# Tuning a minibinder against a YwqI/YxiC family protein

The target is a YwqI/YxiC family protein from Peribacillus asahii.

Target sequence: MQVSKEIKIRYDEVEKALNKVQTSTGLIQFTVPSIEGSNELNAVIKITDINKDLATLAQSYQALLLTNIKATQSSVEAMKETDEVISASIKRSQV

Starting binder sequence: GSGSEKALEKQGKKIKKLVKKVAKINPEYAEVVKKVLLAAKEPQQLIVEIFDDVPEELAKLLDKAIDIIEDKVDDIDDDE

Predicted structure:
């Protein structure tokens, strides 16, 4: 009972938070705005280069974030399976 | 370390500093930079809240991108 409480990380809250992380990942959409309103041609060229870096960051970050979400989901599934095995053992010992 | 929340606080301060530098050049573009970098930080905050663990690879990627962008912003300031 006490051990089950401590091992039982709040699975429902974790799953909801993972869904939020996954939804946030899908909402990370880095829209590169037009900067044609700049008065300095040199500054426009350099800001356009920074925009390319932001777009590259967005793509790399999303890929890495999805990898981390997948690893976290696997860890949560392993914890749930362990908890189910322990619960089944307890029920059998009650005979 | 000092905890995952302090690492995210430091990263937030770096983002704020960079946005201020960009605002001196183009305030409208500074809002774009702010939105992009804060959107990237938000999933890290959720992971820290759930697992008390900083996703180090995500933090390094964002930190490196901030440094690269800051260096290029400083270069624009020099050409002025």
């Amino acid at each position: 009972m006490q051990v089950s409480k401590e091992i039982k990380i709040r699975y429902d809250e974790v799953e909801k938070a993972l869904n939020k992380v996954q939804t946030s990942t899908g909402l990370i959409q880095f829209t590169v705005p037009s900067i044609e309103g700049s008065n300095e041609l040199n500054a426009v060229i350099k800001i356009t280069d920074i925009n390319k870096d932001l777009a590259t960051l967005a793509q790399s970050y999303q890929a890495l974030l999805l990898t981390n979400i997948k690893a976290t989901q696997s860890s949560v599934e392993a914890m749930k399976e362990t908890d189910e095995v322990i619960s089944a053992s307890i029920k059998r010992s009650q005979v | 370390g000092s905890g995952s929340e302090k690492a995210l606080e430091k990263q937030g301060k770096k983002i704020k500093k960079l946005v201020k530098k960009v605002a001196k050049i183009n305030p409208e573009y500074a809002e774009v930079v702010k939105k992009v970098l804060l959107a990237a930080k938000e999933p890290q905050q959720l992971i820290v809240e759930i697992f008390d663990d900083v996703p180090e690879e995500l933090a390094k990627l964002l930190d490196k991108a901030i440094d690269i962008i800051e260096d290029k912003v400083d270069d624009i300031d020099d050409d002025e």

All structures and outcomes here come from comparing computed predictions, not from measurements.

## The binder's second helix

Q: Binder Leu37 only grazes target Leu57. With phenylalanine in place of Leu37, is the binder predicted to attach better than the starting design?

A: No, it is predicted to attach less well, so the starting design remains the running best. The mutant cannot be placed reliably on the target, which leaves no contacts to explain the loss.

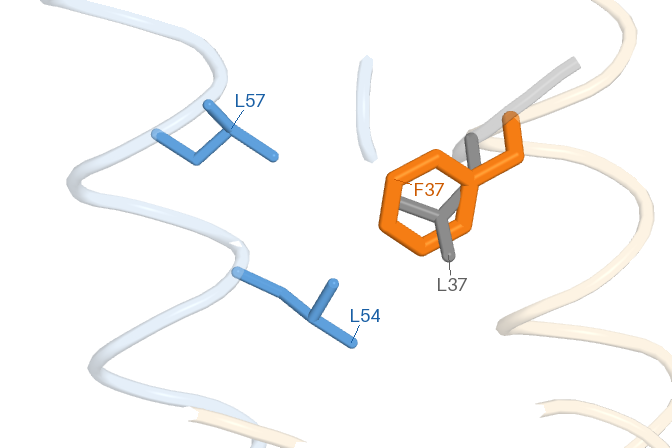
Phenylalanine in place of Leu37, overlaid on the earlier pose near target Leu54 and Leu57, with the old side chain gray, the new one orange and target residues blue. Here and below, any dashes link polar atoms that lie close in one sampled model; the text counts only contacts that most of the models share.

Q: Binder Pro43 rests against target Ser24 and Leu65. Is leucine in place of Pro43 bad news for predicted binding?

A: Yes, the prediction is bad news, and the mutation is dropped. The modelled arrangement is uncertain, but proline's compact, rigid ring may provide a shape that leucine cannot copy.

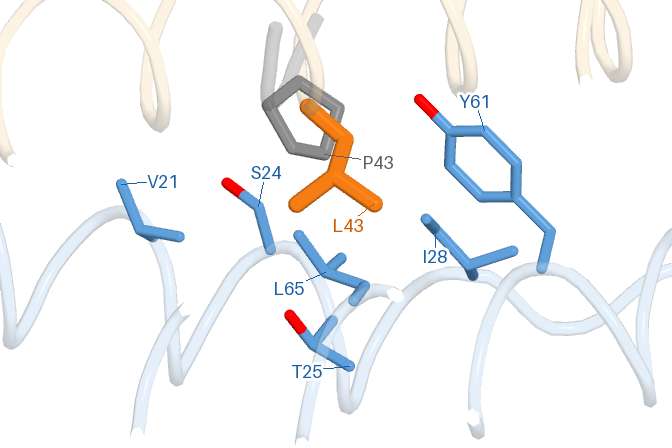
Leucine in place of Pro43, overlaid on the earlier pose near target Ser24, Thr25 and Leu65.

Q: Binder Gln44 lies against target Tyr61 and hydrogen-bonds to it, while binder Ile47 brushes target Leu65. Is a mutant with phenylalanine in place of Gln44 and valine in place of Ile47 predicted to bind more strongly?

A: No, it is predicted to bind more weakly, and neither mutation is kept. Phe44 hardly reaches target Tyr61, and Val47 only skims target Val21. Losing the hydrogen bond is a plausible cost, though the effects of the two mutations cannot be separated.

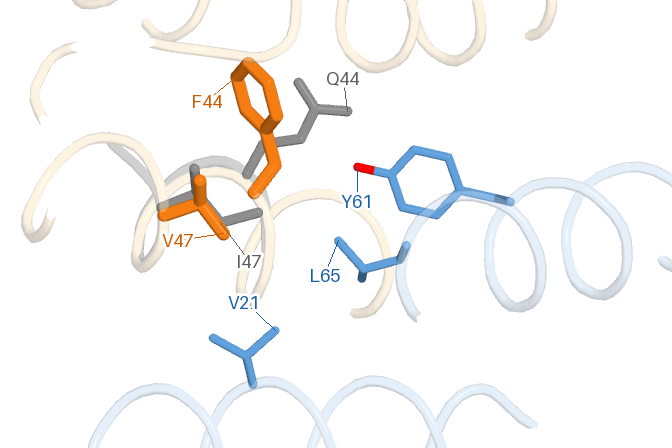
Phenylalanine in place of Gln44 and valine in place of Ile47, with target Val21, Tyr61 and Leu65.

Q: Back at binder Pro43, beside target Ser24 and Leu65, does glutamate in place of Pro43 leave less predicted affinity than the running best has?

A: Yes, it is expected to retain less, so proline stays. No dependable bound structure emerges. A charge may be unwelcome near the target's leucine, but since an uncharged replacement also loses, the missing proline shape is the simpler inference.

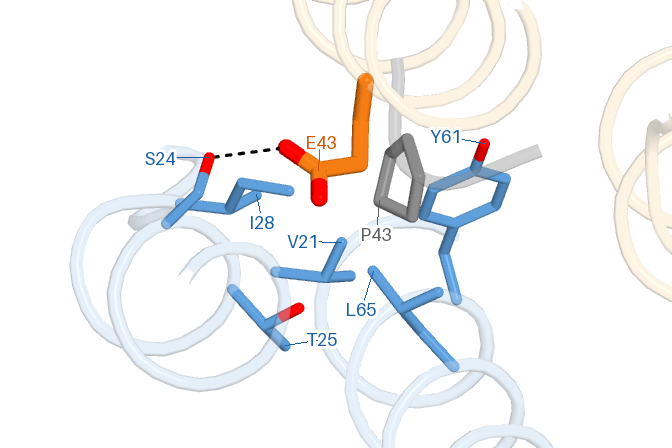
Glutamate in place of Pro43, with target Val21, Ser24, Thr25 and Leu65.

## The third helix, facing target Leu57

Q: Binder Leu62 sits against target Leu57. What's the likely effect of phenylalanine in place of Leu62?

A: A predicted loss in binding, so leucine is retained. Phe62 leans on target Tyr61 instead, and binder Ile69 loses its contact with target Ile50. The larger ring may disturb how the third helix lies along the target.

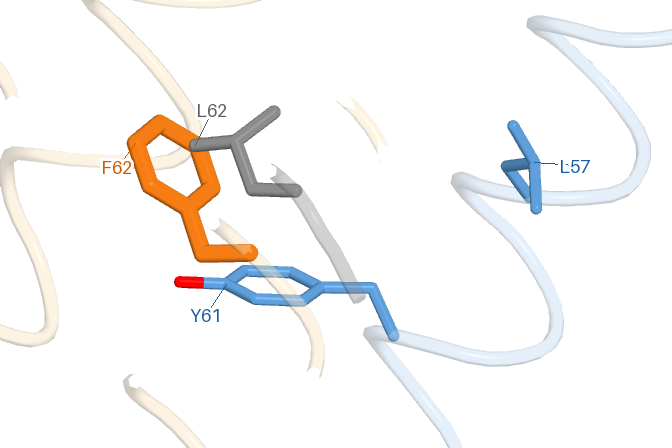
Phenylalanine in place of Leu62, with target Leu57 and Tyr61.

Q: Binder Ala65 also meets target Leu57. With tryptophan in place of Ala65, does the modelled binder attach better than before?

A: No, it is predicted to attach about as before, and the running best is unchanged. Trp65 spreads across target Asp53, Thr56 and Leu57. There seems to be room for a large ring, but covering this partly polar patch may bring little reward.

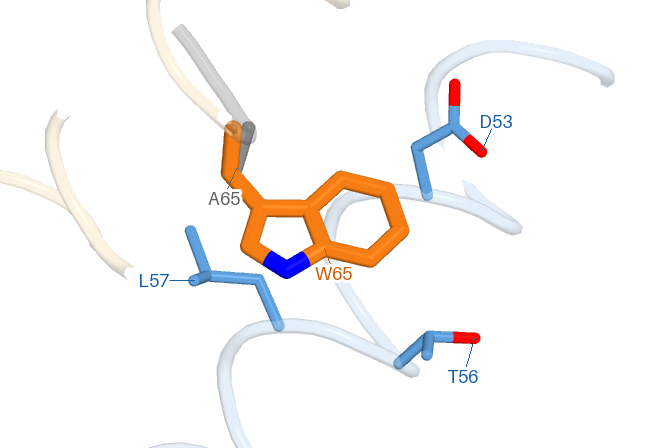
Tryptophan in place of Ala65, with target Asp53, Thr56 and Leu57.

## The patch around target Asn51

Q: Binder Tyr29 nestles among target Ile35, Ile47, Ile50 and Asn51, hydrogen-bonding to that asparagine's side chain and backbone. Is leucine in place of Tyr29 bad news for computed binding?

A: Yes, computed binding suffers, and the mutant is set aside. Leu29 still touches target Ile47 and Ile50 but gives up target Ile35 and Asn51. New packing of binder Lys72 against target Asp53, and binder Asp75 against target Lys46, does not compensate. The site probably prefers a large ring that can also form a hydrogen bond.

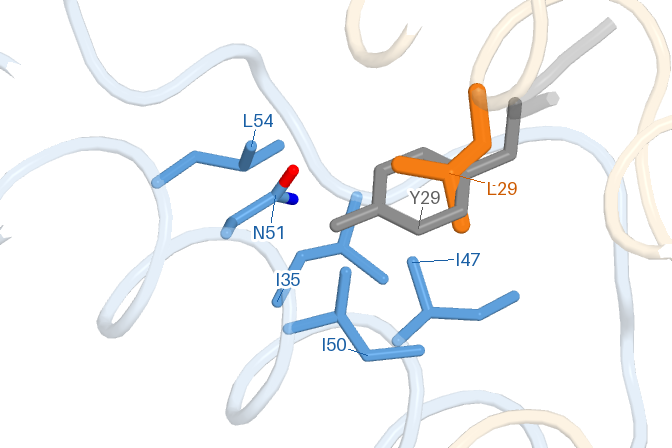
Leucine in place of Tyr29, with target Ile35, Ile47, Ile50 and Asn51.

Q: Alanine in place of Tyr29 removes the ring that meets those target isoleucines and Asn51. Is this mutant predicted to bind more strongly?

A: No, weaker binding is predicted, and alanine is not adopted. Its placement is too uncertain for contacts to be read, but a methyl group presumably supplies neither the ring's broad surface nor its hydrogen bonding.

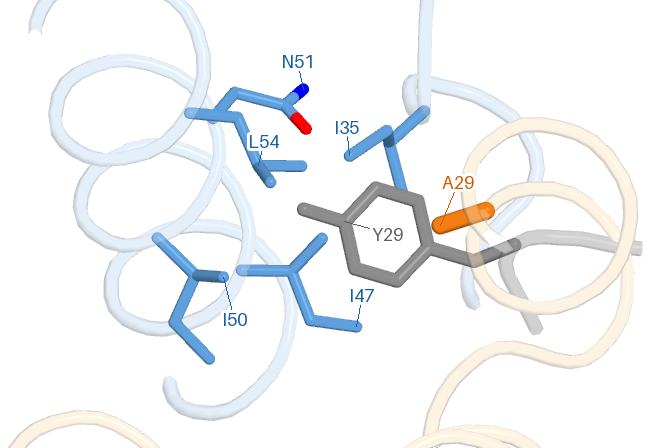
Alanine in place of Tyr29, overlaid on the earlier pose near target Ile35, Ile47, Ile50 and Asn51.

## Along the target helix that carries Tyr61

Q: Binder Leu58 contacts target Tyr61, Leu64 and Leu65. Does the mutant with isoleucine in place of Leu58 retain less modelled affinity than the running best?

A: No, its modelled affinity is about the same, and leucine stays. Ile58 keeps those partners and adds target Asn68, which also gains a hydrogen bond from binder Glu57. Meanwhile binder Val36 parts from target Leu54. The site seems to accept either shape of this medium-sized hydrophobic side chain.

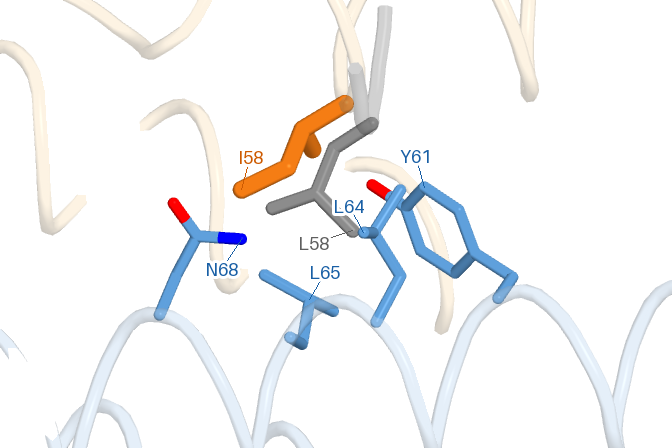
Isoleucine in place of Leu58, with target Tyr61, Leu64, Leu65 and Asn68.

Q: Binder Ala40 touches target Tyr61 and makes a backbone hydrogen bond with it, while binder Ile68 scarcely reaches target Asp53. What's the likely effect of methionine in place of Ala40 together with lysine in place of Ile68?

A: A predicted gain in binding, and this mutant becomes the running best. Met40 keeps alanine's interactions and extends to target Ile28, Leu57 and Ala58. Lys68 lies against target Asp53 and forms a salt bridge with it. Elsewhere, binder Leu62 picks up target Tyr61, and binder Val36 loses target Leu54.

Flexible methionine probably fills hydrophobic space that alanine leaves empty, while lysine offers an acidic neighbor the opposite charge. Either mutation, or both, could be responsible.

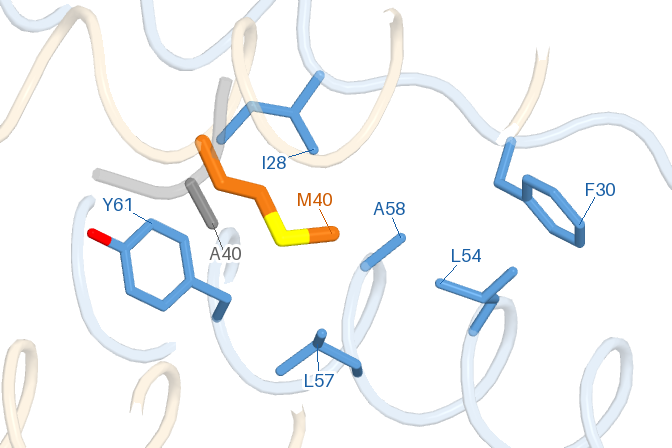
Methionine in place of Ala40, with target Ile28, Leu57, Ala58 and Tyr61.

Q: Binder Val33 makes only glancing contact with target Leu54. With leucine in place of Val33, is the binder expected to attach better?

A: No, it is expected to attach less well, so valine remains. Leu33 does settle against target Leu54, and binder Gln44, Leu61 and Ile76 gain contact with target Tyr61, Leu57 and Ala43, respectively. These added contacts do not explain the loss.

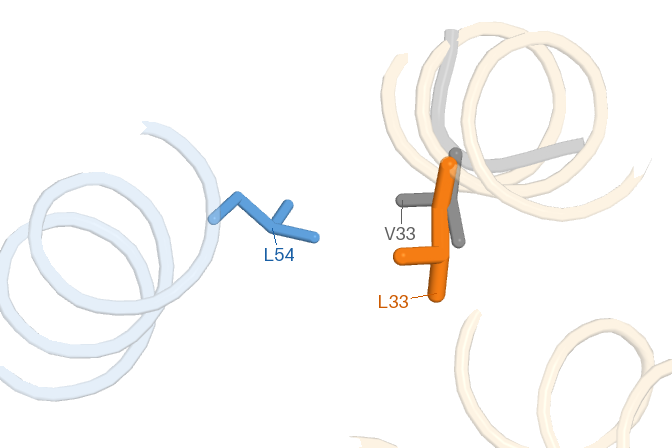
Leucine in place of Val33, with target Leu54.

## The target's loop and its neighbors

Q: In the running best, binder Val32 presses against Phe30 and Pro33 in a target loop. Is alanine in place of Val32 bad news for predicted binding?

A: No, the prediction is good news, and alanine joins the running best. Ala32 keeps only target Pro33, while binder Tyr29 regains a contact with target Ile35 that had lapsed. A smaller side chain may let the loop settle more comfortably around the nearby aromatic ring.

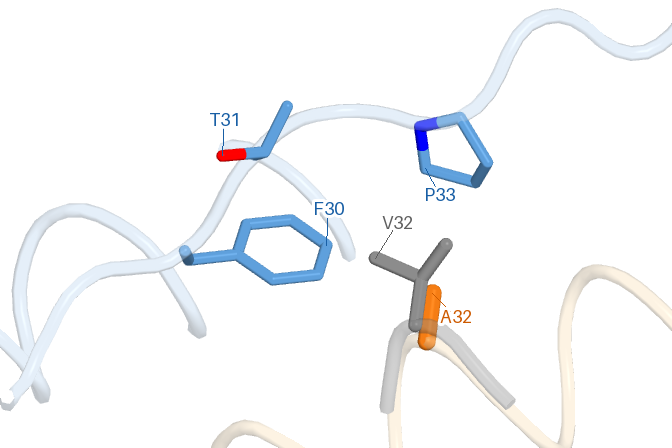
Alanine in place of Val32, with target Phe30, Thr31 and Pro33.

Q: Binder Pro43 still rests on target Ser24 and Leu65. Is the mutant with alanine in place of Pro43 predicted to bind more strongly?

A: No, it is predicted to bind far more weakly and is discarded. Ala43 has only faint contact with target Ala17, Tyr61 and Leu65. Binder Phe51 loses target Leu18 and binder Leu62 loses target Tyr61, although binder Ile47 gains target Leu65 and binder Leu61 gains target Leu57.

Such scattered changes suggest that the binder shifts in its seat. With leucine, glutamate and alanine all losing here, proline's particular shape or backbone constraint probably helps position the second helix.

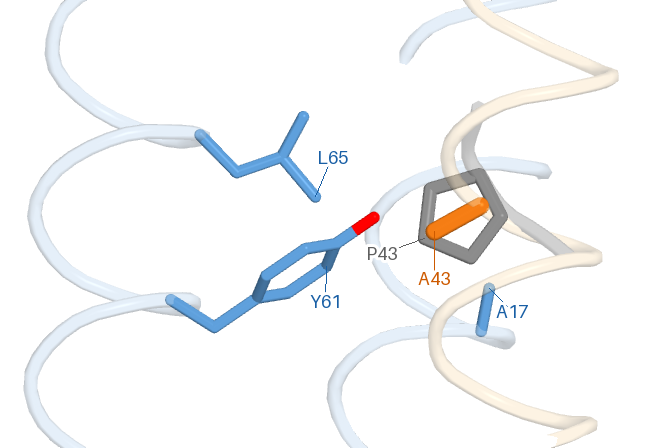
Alanine in place of Pro43, with the old binder overlaid on the new pose near target Ala17, Tyr61 and Leu65.

Q: Binder Glu28 just brushes target Ser34. Does aspartate in place of Glu28 leave less computed affinity than the running best has?

A: No, computed affinity is about the same, and the mutation is not carried forward. The shorter Asp28 has no consistent partner on the target, which suggests that the original light touch contributes little.

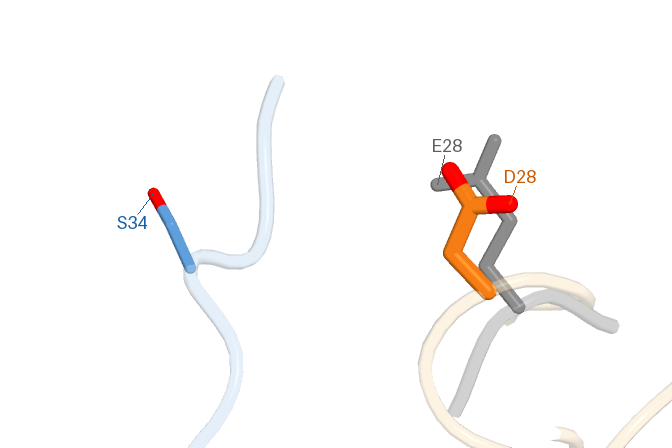
Aspartate in place of Glu28, with target Ser34.

Q: Binder Tyr29 now contacts target Pro33, Ile35, Ile47 and Asn51, with a hydrogen bond to the asparagine. What's the likely effect of tryptophan in place of Tyr29?

A: A gain in predicted binding, making this the running best. Trp29 lies against target Ile47, Ile50 and Asn51 and preserves hydrogen bonding to the asparagine. Binder Leu58 adds a backbone hydrogen bond with target Tyr61. Some interactions disappear: binder Met40's contact with target Ala58, a hydrogen bond from binder Glu57 to target Asn68, and binder Lys68's salt bridge with target Asp53.

Tryptophan's broad ring system probably covers the isoleucines well while its NH group offers a hydrogen bond donor, a combination that leucine and alanine lack.

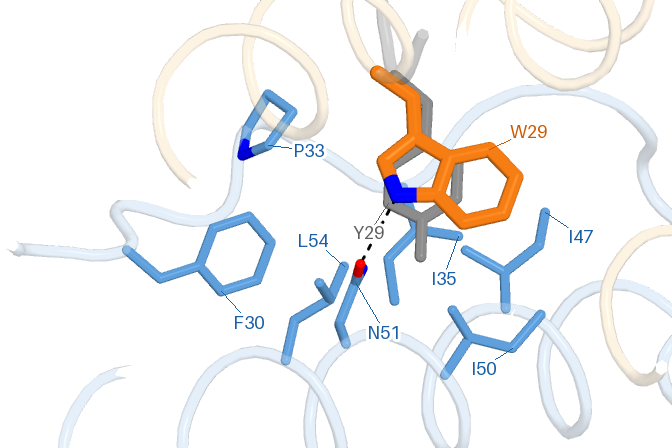
Tryptophan in place of Tyr29, with target Pro33, Ile35, Ile47, Ile50 and Asn51.

## The edges of the interface

Q: Binder Glu57 grazes target Leu64, and binder Ala59 is just within reach of target Tyr61. With tyrosine in place of Glu57 and isoleucine in place of Ala59, is the binder predicted to attach better?

A: Yes, it is predicted to attach better, and both mutations enter the running best. Tyr57 rests on target Leu64 and hydrogen-bonds to target Asn68, whereas Ile59 still hardly meets target Tyr61. Tyrosine's ring and hydroxyl plausibly suit this mixed surface, but neither mutation is tested alone, so the gain belongs to the pair.

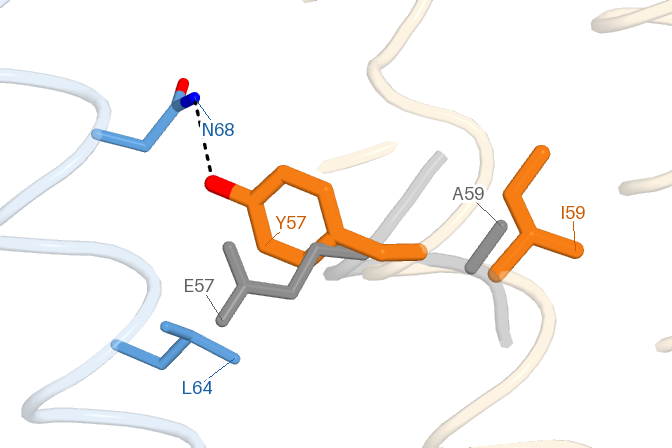
Tyrosine in place of Glu57 and isoleucine in place of Ala59, with target Leu64 and Asn68.

Q: Binder Glu28 now has no lasting target contact, while binder Asp75 makes a salt bridge and a backbone hydrogen bond with target Lys46. Is serine in place of Glu28, together with asparagine in place of Asp75, bad news for modelled binding?

A: No, the prediction is neither good nor bad, and the running best stands. Neutral Asn75 keeps the backbone hydrogen bond but loses the salt bridge. Binder Ile25 and Asn26 gain hydrogen bonds with target Asn39, the former through the backbone, and binder Ile76 meets target Ala43. These gains may offset the loss, or that salt bridge may matter little.

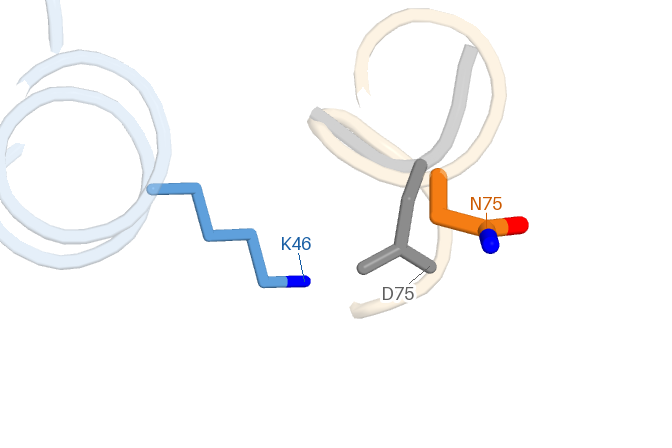
Asparagine in place of Asp75, with target Lys46.

## The whole interface

The overall best design carries tryptophan in place of Tyr29, alanine in place of Val32, methionine in place of Ala40, tyrosine in place of Glu57, isoleucine in place of Ala59 and lysine in place of Ile68. It is predicted to bind far better than the starting design, and its interface is modelled with confidence.

Final binder sequence: GSGSEKALEKQGKKIKKLVKKVAKINPEWAEAVKKVLLAMKEPQQLIVEIFDDVPEYLIKLLDKAIDKIEDKVDDIDDDE

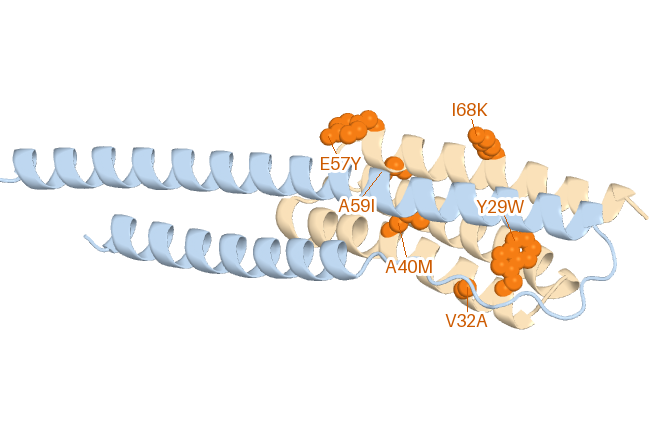
The final complex, with the target pale blue, the binder pale orange and side chains that differ from the start as orange spheres.

On the binder's second helix, the predictions favor a large aromatic residue that can hydrogen-bond at position 29, with tryptophan the best of those tried against target Ile47, Ile50 and Asn51. They also favor a small alanine at 32, beside target Pro33, and proline at 43, against target Ser24 and Leu65. Each of these preferences rests on single mutations.

Paired mutations give less direct support for methionine at binder position 40, reaching target Ile28, Leu57 and Tyr61, for glutamine at 44, hydrogen-bonded to target Tyr61, and for tyrosine at 57, beside target Leu64 and Asn68. Binder Ile59 and Lys68 arrive in winning pairs but are not among the final interface contacts. Binder position 58 takes leucine or isoleucine. At the charged end, binder Lys72 pairs with target Asp49 and Asp53, and binder Asp75 and Asp79 with target Lys46, though no mutant shows these charges to be essential.

The predictions argue against replacing binder Pro43, shrinking position 29 to an aliphatic side chain, or adding bulk with leucine at 33 or phenylalanine at 37 or 62. Extra contact alone does not reliably improve predicted binding: this target appears to reward large side chains only at particular sites, and a small one beside its loop.